Engineer: Let's start with the target, a thioredoxin domain-containing protein from bacteria, perhaps only one domain of it: MVRIDFFTKKDAEYSDYMRYIITNTLQEYGGEVTLNQIPENKATEEEISRYGIEVYPTIIVSGDNMDGFEKLEGMTRKADLINVMSMYDKK
The starting minibinder has 89 residues: SLRRYIEEFERVLDEAADILKRLPPDPEFAELFSQAAELLEAARAAGGGSGESPVQFSSGSEETYREAFRRLADEIKARIEELQEEARQ

Computed backbone of the complex, before any changes:
């Protein structure tokens, strides 16, 4: 199962558009996906350190039964998000 | 059809996003992308899912979205040109 952690910040550039990209991609995605939206003020120090969160918005893509993650910082194309999601959906 | 205009506009945004990865963040451009998100959401809702019925949207609704997409795409392209020129200085 694919996991998406969407780290946001109020007034961060492109956050509304990236939210659209994620939402639209999930509507078209045929597999199971968990989406967690994590505002800056709700992100723990452990999460920030684990993923190296430095830029907002940042999308973290991972799999429940897989090691590792992929980090997509700032503006991200829909095609790039789909490609990364497929890496973590295939066992 | 409205779906066609949505897809064409999304391609413009993808190209713009690729260029913006190489440029400093810009508040005016971020506002344009926020407007784009609103327009896309409204257009997809107006399209009514899988059941397209051009008759339901015949009196200007589709044309209104087409013109809004065109105008916003023109603004985005113009702003990109400005940012690229500023970066060259």
């Amino acid at each position: 199962m694919v996991r998406i952690d969407f780290f946001t910040k109020k007034d961060a550039e492109y956050s509304d558009y990236m939210r659209y990209i994620i939402t639209n991609t999930l509507q078209e995605y045929g597999g199971e996906v968990t989406l967690n939206q994590i505002p800056e003020n709700k992100a723990t120090e452990e999460e920030i350190s684990r993923y190296g969160i430095e830029v907002y918005p940042t999308i973290i893509v991972s799999g429940d039964n897989m090691d590792g993650f992929e980090k997509l910082e700032g503006m991200t194309r829909k095609a790039d998000l789909i490609n990364v999601m497929s890496m973590y959906d295939k066992k | 059809s409205l779906r066609r205009y949505i897809e064409e506009f999304e391609r413009v945004l993808d190209e713009a996003a690729d260029i913006l990865k190489r440029l400093p963040p810009d508040p005016e451009f971020a506002e344009l992308f926020s407007q784009a998100a609103e327009l896309l959401e409204a257009a997809r809702a107006a399209g009514g899912g899988s059941g397209e019925s051009p008759v339901q949207f015949s009196s200007g609704s589709e044309e209104t979205y087409r013109e809004a997409f065109r105008r916003l795409a023109d603004e985005i392209k113009a702003r990109i040109e400005e940012l690229q020129e500023e970066a060259r200085q």
Where do they meet?

Analyst: The binder lays two helices, joined by a loop, against the target. On the target side, Asp16, Tyr17, Tyr20, Asn24, Glu28 and Asp80 sit in helices, while Glu13, Tyr14, Met75 and Arg77 sit in loops. It is a surface of tyrosine rings with charges around them. The structures are models, and every change in binding discussed here is a prediction, not a measurement.

Engineer: The first candidate has two replacements, p.Asp14Phe in helix 1 and p.Phe29Leu in helix 2. What did the old residues do?

Analyst: Binder Asp14 has only slight contact with the target's Tyr17, Arg77 and Lys78, and binder Phe29 just grazes the target's Tyr14. Predicted affinity stays about level, so the starting design remains the running best. Phe14 now lies against the target's Tyr17 and Ile21, while Leu29 still only grazes Tyr14. The new aromatic contact may be offset by the loss of an acid near two basic residues.

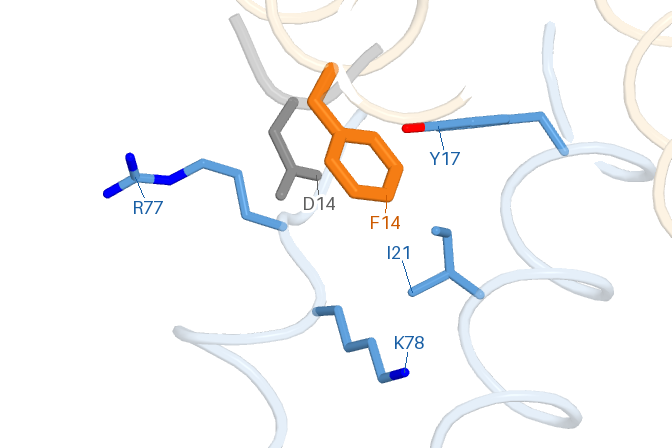
Close-up of p.Asp14Phe, with the old side chain in gray, the new one in orange and the target's Tyr17, Ile21, Arg77 and Lys78 in blue. The close-ups each come from a single predicted structure, whose polar contacts are dashed; the text follows the consensus of the predictions, so the two can differ.

Engineer: Next, p.Ala37His and p.Glu41Arg, both in helix 2. What is at stake there?

Analyst: Binder Ala37 rests against the target's Asp16, and binder Glu41 has a light contact with the target's Tyr20. With both replaced, the candidate is a poorer predicted binder and is not carried forward. The model doesn't place either new side chain reliably, so the contacts can't say why. Both are larger than what they replace, which may be hard to fit.

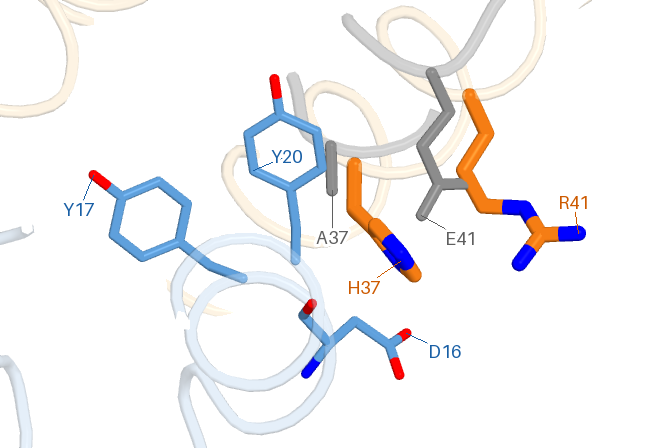
Close-up of p.Ala37His and p.Glu41Arg beside the target's Asp16, Tyr17 and Tyr20.

Engineer: Then a single replacement in helix 2, p.Ala30Ser. It adds just one hydroxyl.

Analyst: Binder Ala30 sits against the target's Glu13 and Tyr14, with no hydrogen bond to either. The serine is predicted to strengthen binding by a large margin, and this candidate becomes the running best. Ser30 keeps the old contacts and adds hydrogen bonds, one with Glu13 and one from its side chain to the backbone of Tyr14. A small polar group probably suits this spot because it can bond there without needing much room.

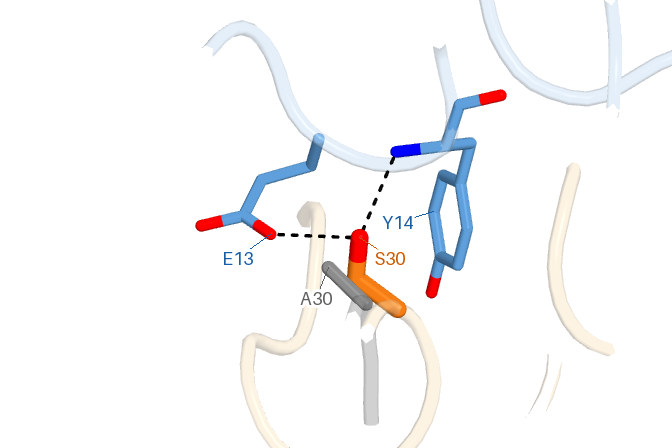
Close-up of p.Ala30Ser beside the target's Glu13 and Tyr14.

Engineer: Now p.Arg3Phe in helix 1 together with p.Leu40Arg in helix 2. Do both old residues touch the target?

Analyst: Only one does so steadily: binder Leu40 packs against the target's Tyr20, while binder Arg3 has no lasting contact. The pair is predicted to bind much worse, and the running best stands. Neither new side chain has a dependable modelled position. A charged arginine in place of greasy leucine beside an aromatic ring is a plausible cause, though the pairing leaves it unproven.

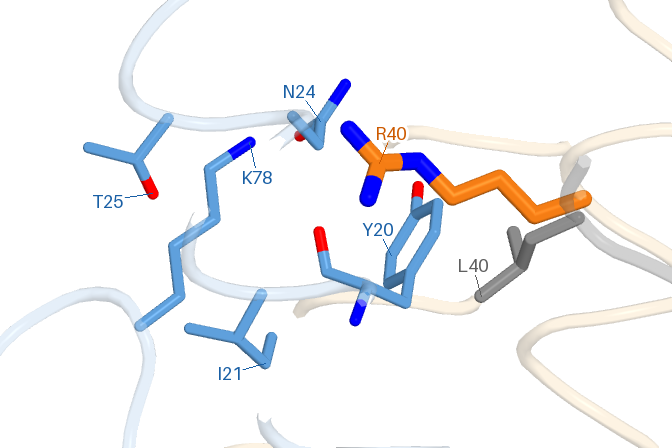
Close-up of p.Leu40Arg, laid onto the earlier design's pose, with the target's Tyr20, Ile21, Asn24, Thr25 and Lys78.

Engineer: The next candidate takes position 30 back to alanine, p.Ser30Ala, and adds p.Asp18Ser in helix 1.

Analyst: Binder Ser30 holds its hydrogen bonds to Glu13 and the Tyr14 backbone, and binder Asp18 lies against the target's Arg77. Without them, predicted affinity decreases sharply, and the candidate is dropped. Ala30 still touches Glu13 and Tyr14 but has no hydrogen bonds, and Ser18 only skims Arg77. Losing the hydroxyl at 30 fits the earlier gain from adding it, though Asp18Ser may contribute too.

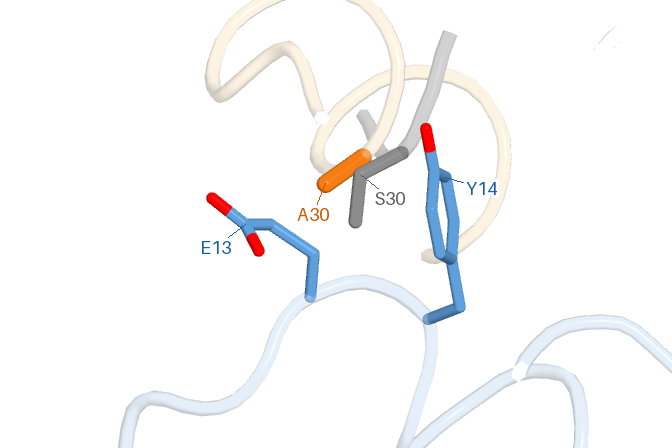
Close-up of p.Ser30Ala beside the target's Glu13 and Tyr14.

Engineer: What about a longer, acidic side chain at the same place, p.Ser30Glu alone?

Analyst: The same two hydrogen bonds are in play. By the model, this candidate is far less likely to bind, so Ser30 stays. Glu30 keeps the bond to the Tyr14 backbone and still touches both residues, but its bond with Glu13 is gone. It is also bulkier, and it brings a negative charge up to the target's own acid, which probably repels it.

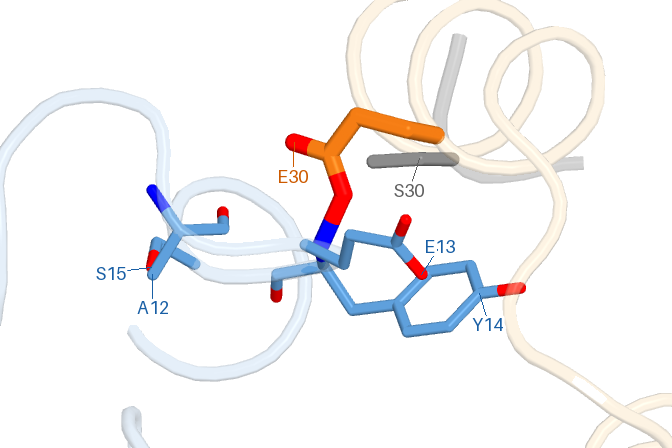
Close-up of p.Ser30Glu beside the target's Ala12, Glu13, Tyr14 and Ser15.

Engineer: Next, p.Ala17Val in helix 1 with p.Leu40Asn in helix 2.

Analyst: Binder Ala17 packs on the target's Met75 and Arg77, and Leu40 again covers Tyr20. Together the replacements are predicted to weaken binding strongly, and neither is kept. On paper the new contacts look good: Val17 also reaches the target's Tyr17 and Thr76, and Asn40 gains a hydrogen bond with Tyr20. A polar side chain may simply suit that ring less well than leucine, but the pair doesn't settle it.

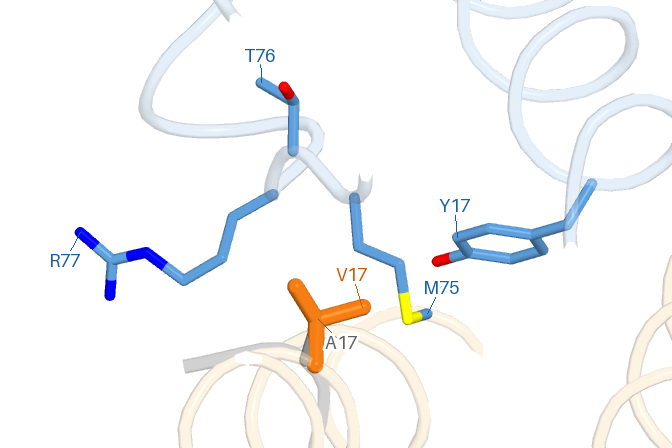
Close-up of p.Ala17Val beside the target's Tyr17, Met75, Thr76 and Arg77.

Engineer: Now two arginines become methionine, p.Arg3Met and p.Arg44Met.

Analyst: Arg3 still has no steady contact. Arg44, in helix 2, is busy: it hydrogen-bonds to the target's Tyr20, packs on Asn24 and forms a salt bridge with Glu28, though the target's basic Lys78 is near. The candidate is a much poorer predicted binder, and the running best is unchanged. Met44 has only a faint contact with Asn24. Methionine carries no charge to pair with Glu28, which makes position 44 the likelier culprit.

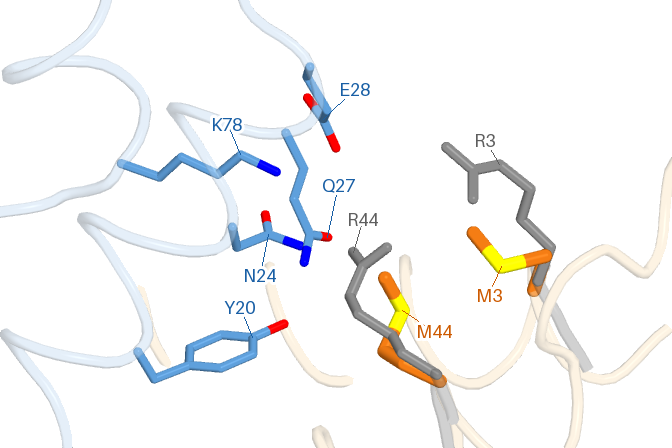
Close-up of p.Arg44Met and p.Arg3Met, with the target's Tyr20, Asn24, Gln27, Glu28 and Lys78.

Engineer: And p.Glu10Ala in helix 1 with p.Pro27Lys at the start of helix 2?

Analyst: Binder Glu10 hydrogen-bonds to the target's Tyr20 and pairs its charge with Lys78, while binder Pro27 rests on Glu13. Replacing both is predicted to bind far worse, and the design reverts. The model is unsure where either new side chain goes. Alanine can make neither of Glu10's polar contacts, a likely part of the loss, but Pro27Lys can't be cleared.

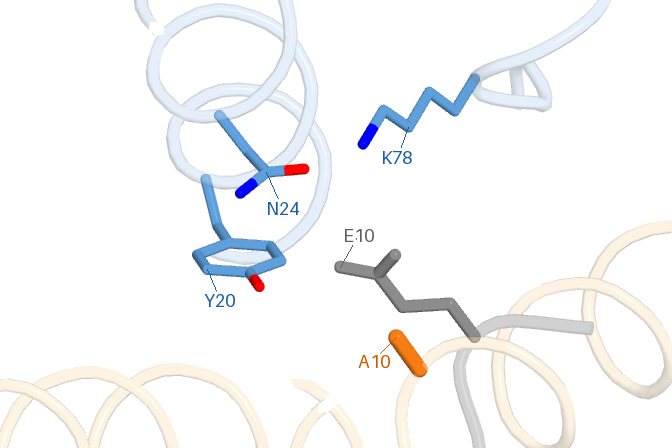
Close-up of p.Glu10Ala beside the target's Tyr20, Asn24 and Lys78.

Engineer: The next candidate shrinks one residue and enlarges another: p.Leu13Ala in helix 1, p.Ala37Leu in helix 2.

Analyst: Leu13 packs on the target's Tyr17, and Ala37 now lies against Tyr20. The swap greatly lowers predicted affinity, so it goes no further. Ala13 still touches Tyr17, and Leu37 spreads over Asp16, Tyr17 and Tyr20. Meanwhile, Ser30 loses its contact with Glu13 and its bond to the Tyr14 backbone. Extra bulk at 37 may disturb the fit elsewhere, but the smaller residue at 13 could equally be to blame.

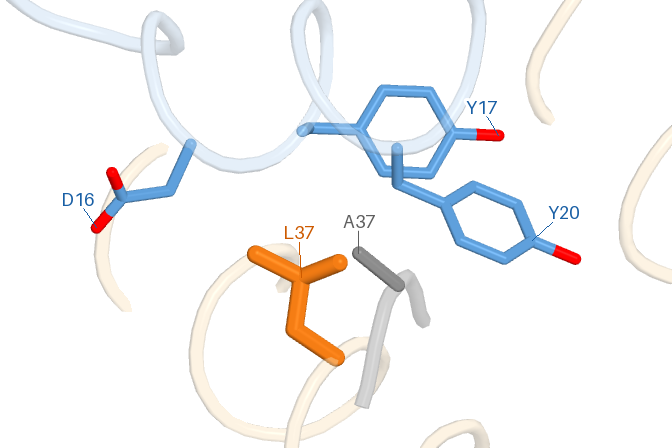
Close-up of p.Ala37Leu beside the target's Asp16, Tyr17 and Tyr20.

Engineer: Now two charges go: p.Lys21Gln in helix 1 and p.Asp26Ser in the loop.

Analyst: Binder Lys21 packs on the target's Met75 and forms a salt bridge with Asp80, but sits near the like-charged Arg77. Asp26 uses its backbone to hydrogen-bond with Tyr14. This candidate is more likely to bind, by the model, and both replacements are carried forward. Gln21 stays on Met75 and its side chain bonds to that residue's backbone; Ser26 keeps the backbone bond to Tyr14. Relief from the repulsion near Arg77 may outweigh the lost salt bridge, though the two replacements aren't separated.

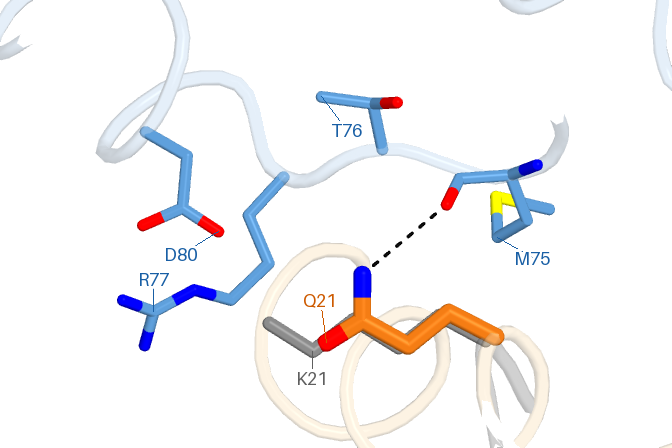
Close-up of p.Lys21Gln beside the target's Met75, Thr76, Arg77 and Asp80.

Engineer: Then two acids become bases: p.Asp18Lys in helix 1 and p.Glu31Arg in helix 2.

Analyst: Asp18 lies against the target's Arg77, an apparently favorable pairing of charges. Glu31 has no steady contact with the target. Even so, the pair is predicted to strengthen binding, and it becomes the running best. Lys18 still packs on Arg77 despite the like charge, Arg31 touches nothing steadily, and binder Asp14 now forms a salt bridge with Arg77. That bridge may help, but the contacts don't really explain the gain.

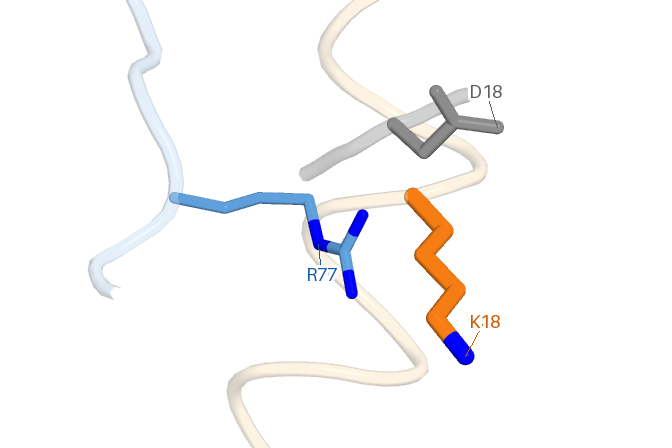
Close-up of p.Asp18Lys beside the target's Arg77.

Engineer: In the loop, p.Pro25Asn on its own. Does a polar side chain suit that place?

Analyst: Pro25 packs on the target's Glu13. With asparagine, the candidate is predicted to bind worse, and proline stays. Asn25 does gain a hydrogen bond with Glu13 and touches Tyr14, but the neighboring Ser26 loses its backbone bond to Tyr14. That loss may cost more than the new polarity brings.

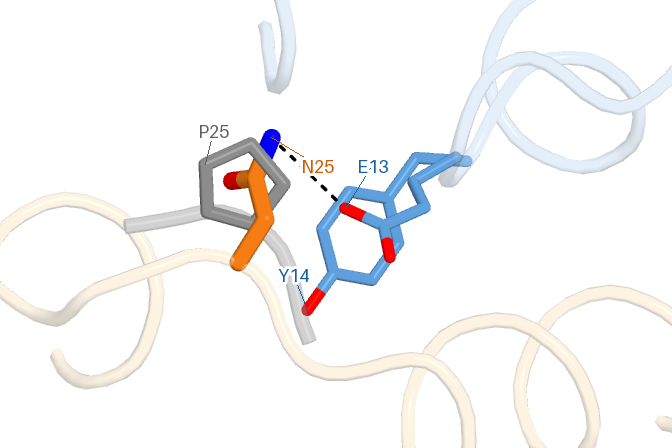
Close-up of p.Pro25Asn beside the target's Glu13 and Tyr14.

Engineer: Back to position 40, this time alone and still greasy: p.Leu40Met.

Analyst: Leu40 packs on Tyr20, as before. Predicted affinity decreases, and leucine is retained. Met40 also packs on Tyr20, but Arg44 no longer does. Since methionine is greasy too, greasiness alone seems not to be enough; the side chain's shape probably counts as well.

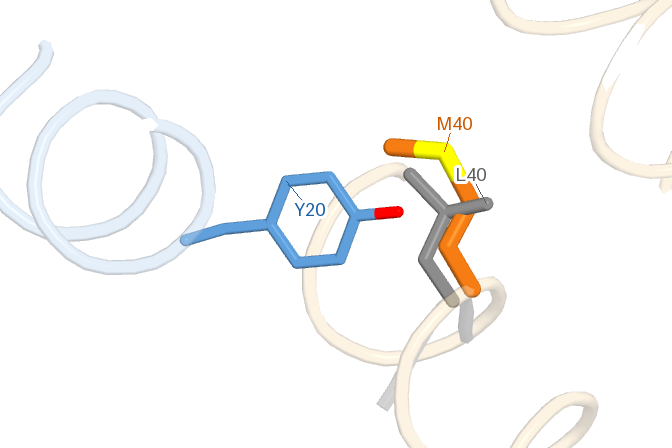
Close-up of p.Leu40Met beside the target's Tyr20.

Engineer: And a long, basic side chain in the loop, p.Pro25Arg?

Analyst: Here again Pro25's contact with Glu13 is at stake. The arginine makes a poorer predicted binder and is set aside. Its side chain bonds to the backbone of the target's Tyr56 instead of resting on Glu13, and Ser26 again loses its backbone bond to Tyr14. As with asparagine, a new polar contact seems not to repay that loss.

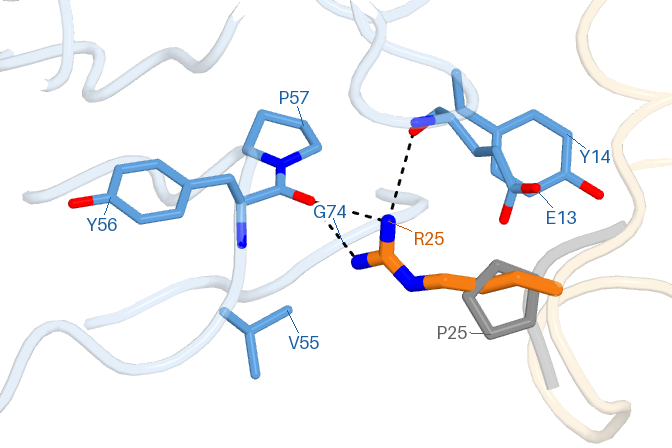
Close-up of p.Pro25Arg beside the target's Glu13, Tyr14, Val55, Tyr56, Pro57 and Gly74.

Engineer: Last, p.Ser34Asn in helix 2.

Analyst: Ser34 packs on the target's Asp16 and hydrogen-bonds with it. The replacement is predicted to weaken binding, so serine remains. Asn34 bonds to the backbones of Asp16 and Tyr17 and touches Tyr14, yet Ser26's backbone bond to Tyr14 is lost once more. Asparagine's larger size may upset a close fit.

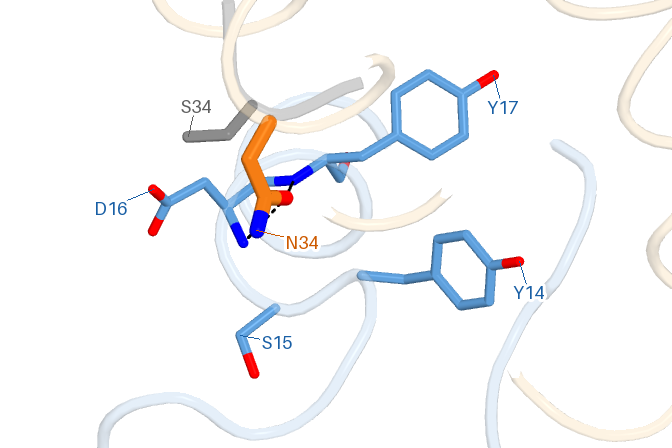
Close-up of p.Ser34Asn beside the target's Tyr14, Ser15, Asp16 and Tyr17.

Engineer: So which design comes out on top?

Analyst: The one with p.Ala30Ser, p.Lys21Gln, p.Asp26Ser, p.Asp18Lys and p.Glu31Arg, a much better predicted binder than the start: SLRRYIEEFERVLDEAAKILQRLPPSPEFSRLFSQAAELLEAARAAGGGSGESPVQFSSGSEETYREAFRRLADEIKARIEELQEEARQ

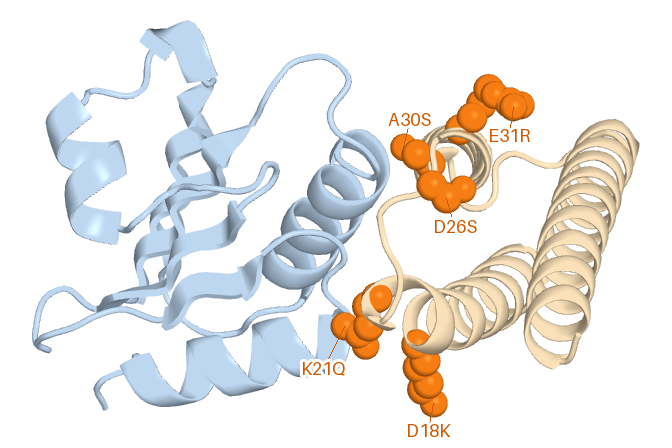
The whole final complex, with the target in pale blue, the binder in pale orange and the side chains that differ from the start as orange spheres.

Engineer: What does this target want from a binder?

Analyst: The predictions favor a small hydroxyl at binder position 30, facing Glu13 and Tyr14. This is the best-supported lesson: adding serine to alanine helps by itself, and glutamate there hurts by itself. Position 34, by Asp16, also favors serine over asparagine.

Against Tyr20, position 40 favors leucine. Methionine is worse alone, and arginine and asparagine appear only in poorer pairs. In the loop, proline at 25 is favored over asparagine or arginine, both tested singly.

Other positions are less certain. Glu10 and Arg44 offer polar contacts to Tyr20, and candidates lacking either do much worse, but always with a second replacement. Leu13 on Tyr17, and small alanines at 17 and 37, also look worth keeping, with the same doubt. Gln21 with Ser26, and Lys18 with Arg31, are favored as pairs whose members can't be ranked.

What to avoid is an acid at 30 facing Glu13, a polar replacement for Leu40, and added bulk where a small residue already fits. Nor should new contacts be trusted alone: several candidates gain a hydrogen bond and are still predicted to bind worse.